# Side-chain changes in a nanobody designed against a YdhG-like protein

The target was a YdhG-like domain-containing protein from Aurantimicrobium, possibly a single domain of the full protein.

Target sequence: MNDVVKYNEGSDPTNRPVIDFLFEEFQQALPTATFKVWHGAPVFFLEDIPVVGYQDHKHGVKVLFWSGKDFSEPGLLGIGKHRAAGITYTEVDAINVEDLRRYLRLSSEIIWDYRQLRSQN

The binder was a 122-residue nanobody, numbered here sequentially rather than by an antibody scheme.

Starting sequence: DVQLVESGGGSVQAGGSLRLSCAASGRTSSIKSMAWFRQAPGKEREFVVAIDLSDGSTSYADSVKGRFTISVDNAKDTVYLQMNSLKPEDTAVYYCAAGEHSFWPLELFEYWGLGTQVTVSS

The site lay across the target's strands and adjoining loops. Target Trp38, Leu64, Trp66, Ile79 and Tyr114 offered nonpolar and aromatic surface, while His39, Gln55, His57, Lys58, His59 and Lys62 offered polar partners. The nanobody's CDR3 loop covered much of this area, its CDR2 loop met target residues 57 to 59, and its framework rested against target His39 and Gly40.

All structures and outcomes described here came from computational prediction, not measurement. Each trial was compared with the template, the best design up to that point.

## Trial 1: S102W

Changing CDR3 Ser102 to tryptophan left computed binding about the same. The serine had hydrogen-bonded to target Lys62, whereas the indole spread over target Lys62, Val63, Leu64, Ile79 and Gly86. Binder Phe103, however, lost contact with target Ile79 and Gly86, so the new ring may largely have taken over its neighbor's surface. The template kept serine.

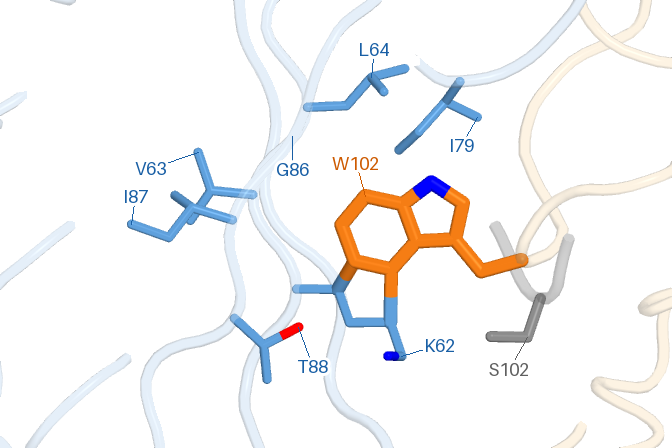
S102W is shown near target Lys62, Leu64 and Ile79, with the old side chain gray, the new one orange and target residues blue. Here and below, any dashes link polar atoms that lie close in one sampled model; some don't hold up in repeat predictions, and the text doesn't count them.

## Trial 2: G99A

Replacing CDR3 Gly99 with alanine was computed to be favorable. Neither residue touched the target consistently, so contacts did not explain the gain. Alanine allows fewer backbone conformations than glycine and may have steadied the loop. The change entered the template.

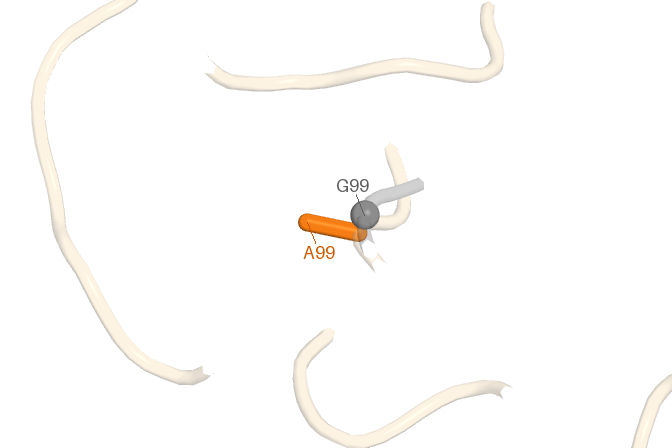
G99A is shown with no target residue close enough to be drawn.

## Trial 3: D55S

Computed binding went down when CDR2 Asp55 became serine. The aspartate had touched target Lys58 and His59, with a backbone hydrogen bond to Lys58, while serine kept only the packing against Lys58. The longer, negatively charged side chain probably suited this lysine-bearing loop better, and it was retained.

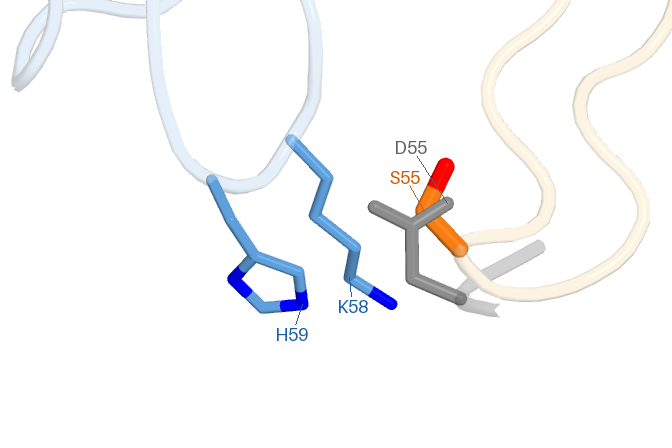
D55S is shown beside target Lys58 and His59.

## Trial 4: S57Q and L106S

The predicted effect of combining S57Q in CDR2 with L106S in CDR3 was positive. Binder Gln57 lay against target His57, giving up the serine's hydrogen bond to the backbone of target Lys58. Where binder Leu106 had leaned on target His39, Ser106 formed a backbone hydrogen bond to it.

Nearby, binder Ser102 and Trp104 gained backbone hydrogen bonds to target Gln55, and Ser102 released target Lys62, suggesting that CDR3 had settled differently. This trial alone could not apportion the credit, and both changes were carried forward.

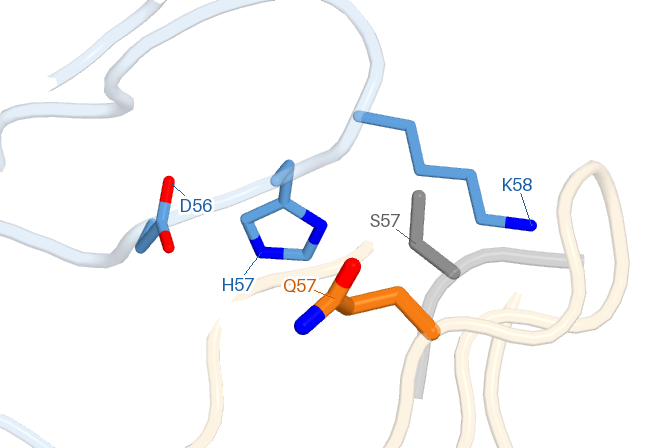
S57Q is shown with target Asp56, His57 and Lys58.

## Trial 5: F103V and L108R

The CDR3 pair F103V and L108R was computed to be strongly unfavorable. Binder Phe103 had covered target Lys62, Leu64 and Ile79, and binder Leu108 had also met Leu64. The variant could not be placed reliably on the target, leaving its contacts unknown. Shrinking one hydrophobic side chain and charging another plausibly spoiled the fit around target Leu64. Neither change was kept.

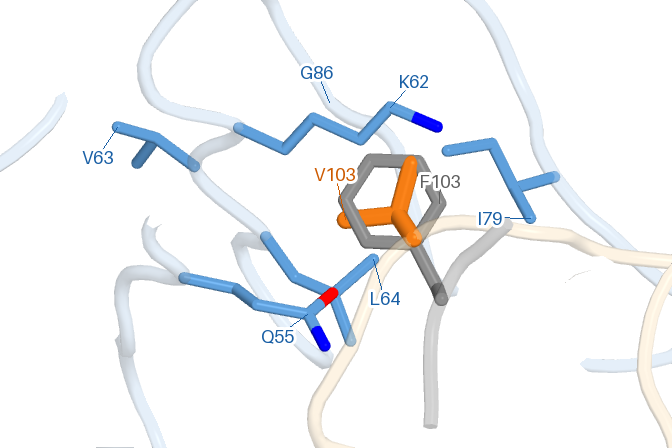
F103V is shown near target Lys62, Leu64 and Ile79.

## Trial 6: P105F

Phenylalanine in place of CDR3 Pro105 had a negative predicted effect. It preserved proline's contacts with target Leu64 and Trp66 and also reached target Ala41, Val43 and Gln55. However, hydrogen bonds from binder Asp52 to target His57 and from binder Glu107 to target Trp66 disappeared. The bulky ring may have gained surface by displacing polar partners, and proline stayed.

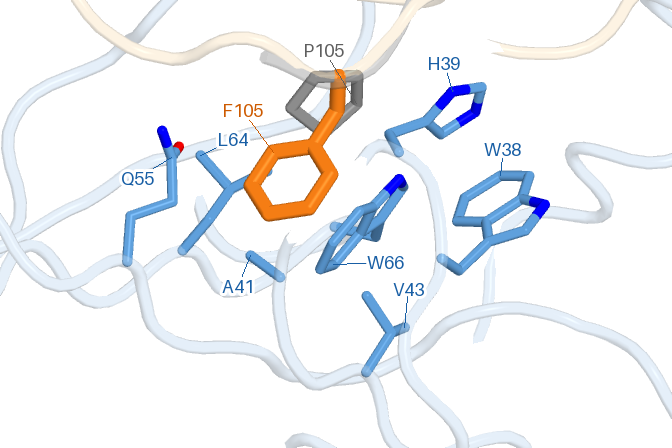
P105F is shown among target Ala41, Val43, Gln55, Leu64 and Trp66.

## Trial 7: S106T

Exchanging CDR3 Ser106 for threonine was computed to be unfavorable. In place of serine's backbone hydrogen bond, threonine both hydrogen-bonded to target His39 and pressed against it. Binder Ser102 lost its backbone hydrogen bonds to target Gln55 and His57 and returned to target Lys62. The added methyl group may have shifted the loop, so the template kept serine.

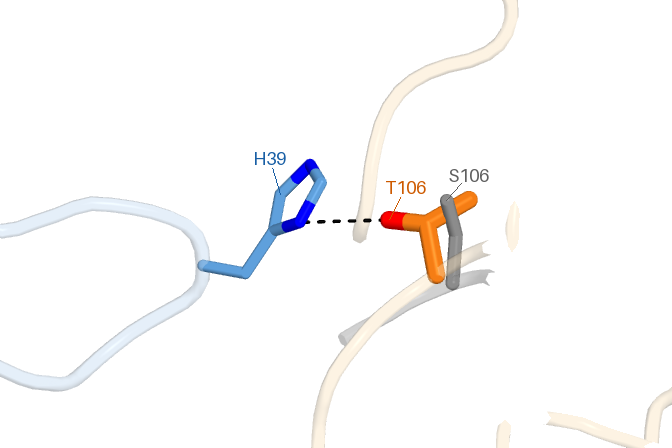
S106T is shown beside target His39.

## Trial 8: D52N and S106E

Computed binding went down sharply with D52N in CDR2 and S106E in CDR3. Binder Asp52 had hydrogen-bonded to target His57, but asparagine made no lasting target contact. Binder Glu106 touched target His39 without serine's backbone hydrogen bond, and the bond from binder Ser59 to the backbone of target Gly40 was also lost. Either change could have been responsible, and both were discarded.

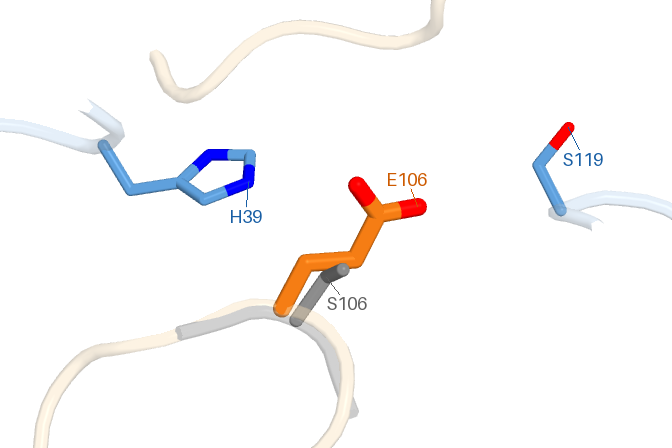
S106E is shown with target His39 and Ser119.

## Trial 9: E107K and L108I

Together, the CDR3 changes E107K and L108I had a strongly negative predicted effect. Binder Glu107 had hydrogen-bonded to target Trp66 and touched target Tyr114. Lysine, whose side chain cannot accept such a bond, lay against target Trp38 instead. Binder residue 108 meanwhile moved from target Leu64 to Tyr114. The charge reversal and altered branching could not be judged separately, and the template was unchanged.

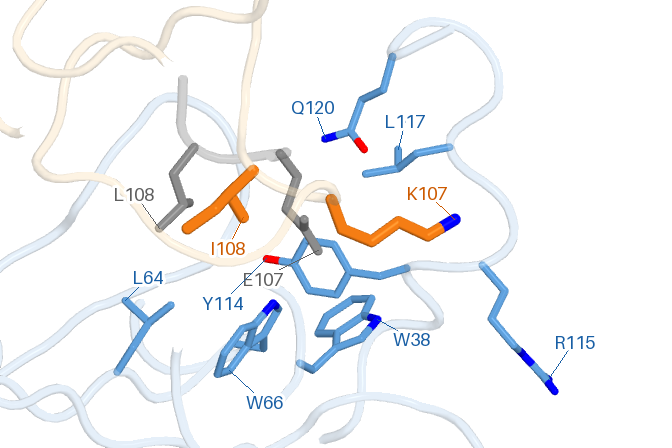
E107K and L108I are shown near target Trp38, Leu64, Trp66 and Tyr114.

## Trial 10: Q57S

Returning CDR2 Gln57 to serine was computed to be strongly favorable. Serine maintained contact with target His57 and restored the hydrogen bond to the backbone of target Lys58. Binder Asp55 traded its own backbone hydrogen bond for bonds to the backbone of target Lys58 and His59. The shorter side chain probably let CDR2 fit this loop more closely.

This design became the template. It differed from the trial 2 design only by L106S, which identified that change as the beneficial one in trial 4.

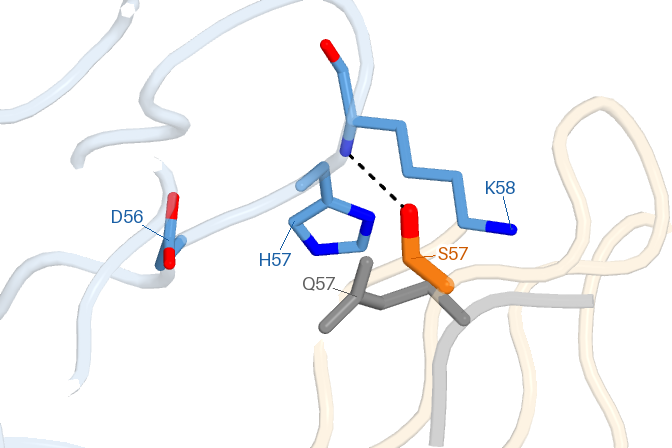
Q57S is shown with target Asp56, His57 and Lys58.

## Trial 11: S106N

With asparagine replacing CDR3 Ser106, computed binding went down steeply. The backbone hydrogen bond to target His39 survived, and asparagine added packing against that residue, so the contacts offered no clear explanation. Because leucine and threonine had also fared worse than serine, limited room beside target His39 was a reasonable inference. Serine remained.

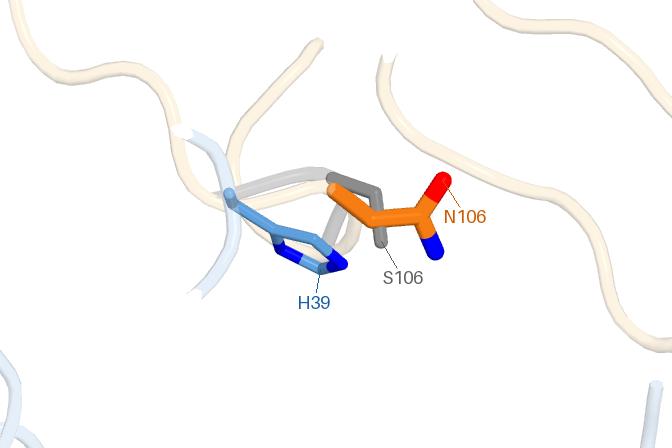
S106N is shown next to target His39.

## Trial 12: D52G

The predicted effect of reducing CDR2 Asp52 to glycine was strongly negative. Its hydrogen bond and packing with target His57 vanished, as did the bonds from binder Asp55 to the backbone of target Lys58 and His59. Asp52 appeared to position its CDR2 neighbors as well as make its own contact, and it was retained.

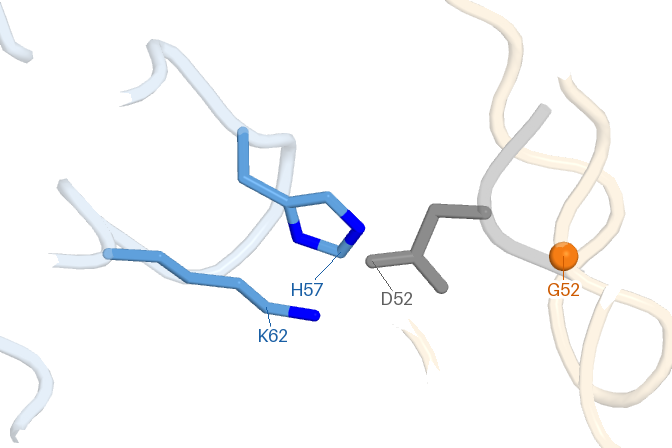
D52G is shown with target His57 and Lys62.

## Trial 13: D52N

On its own, D52N in CDR2 was computed to be strongly unfavorable. Asparagine only grazed target His57, and binder Asp55 again lost its bonds to the target backbone. A new salt bridge between binder Glu44 and target Arg118 did not compensate. Since asparagine nearly matches aspartate in size, the carboxylate itself probably mattered. The change was rejected.

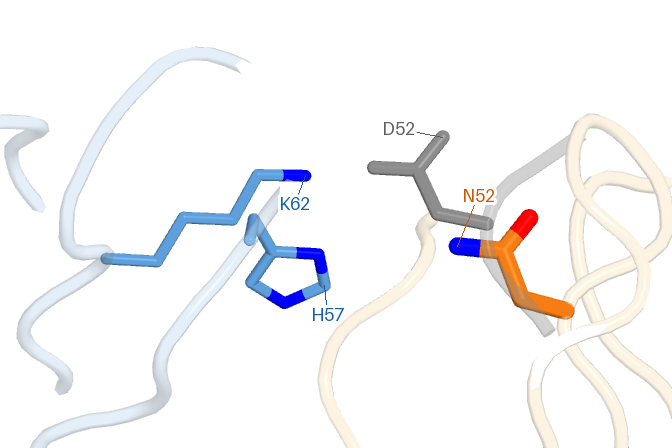
D52N is shown near target His57 and Lys62.

## Trial 14: L108P

Computed binding went down markedly when CDR3 Leu108 became proline. Contact with target Leu64 gave way to a glancing approach to target His82. Backbone hydrogen bonds from binder Ser102 and Ser106 to the target were lost, although binder Asp52 gained a salt bridge to target Lys62. Proline may have both removed useful packing and distorted the loop. Leucine was kept.

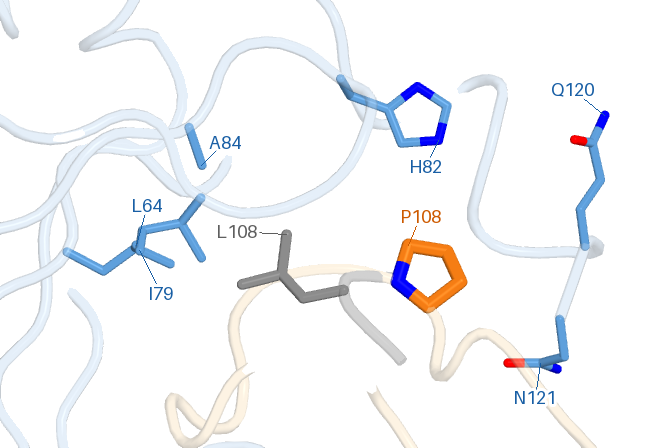
L108P is shown among target Leu64, Ile79, His82 and Ala84.

## Trial 15: F103V

Alone, F103V in CDR3 had a strongly negative predicted effect. Phenylalanine had spanned target Lys62, Val63, Leu64 and Ile79, whereas valine reached only target Gln55 and Lys62. Binder Ser102 and Trp104 also lost their backbone hydrogen bonds to target Gln55. Valine was apparently too short to cover the hydrophobic patch, and the template stood.

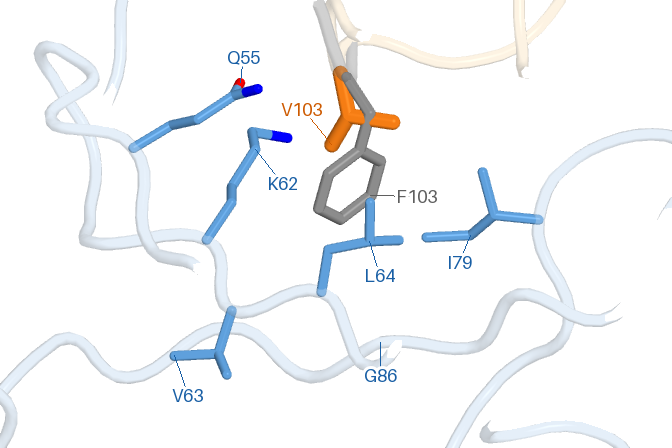
F103V is shown with target Gln55, Lys62, Val63, Leu64 and Ile79.

## The resulting design

The best design was the template from trial 10, which carried G99A and L106S. Its predicted binding was far better than that of the starting nanobody, and its interface was modelled with confidence.

Final sequence: DVQLVESGGGSVQAGGSLRLSCAASGRTSSIKSMAWFRQAPGKEREFVVAIDLSDGSTSYADSVKGRFTISVDNAKDTVYLQMNSLKPEDTAVYYCAAAEHSFWPSELFEYWGLGTQVTVSS

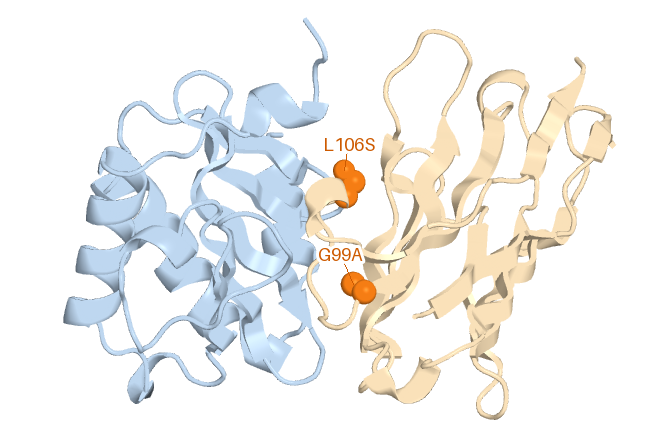
The final complex is shown with the target pale blue, the binder pale orange and side chains that differ from the start as orange spheres.

## What the predictions favored

In CDR2, the predictions favored short polar side chains against target His57, Lys58 and His59: aspartate at binder positions 52 and 55, and serine at 57. In CDR3, they favored Phe103 and Leu108 on the hydrophobic surface around target Leu64, and Pro105 against target Trp66. Alanine was preferred to glycine at binder position 99, and serine was the best residue tried at 106, beside target His39. Binder Glu107 hydrogen-bonded to target Trp66, although its contribution was never isolated.

The changes to avoid in the binder were removing either CDR2 carboxylate, enlarging residues 57, 105 or 106, shrinking Phe103 and placing proline at 108. Extra contact from a larger side chain did not by itself raise computed binding. The predictions favored preserving the hydrophobic contacts while leaving CDR3 room to form backbone hydrogen bonds with target His39, Gln55 and His57.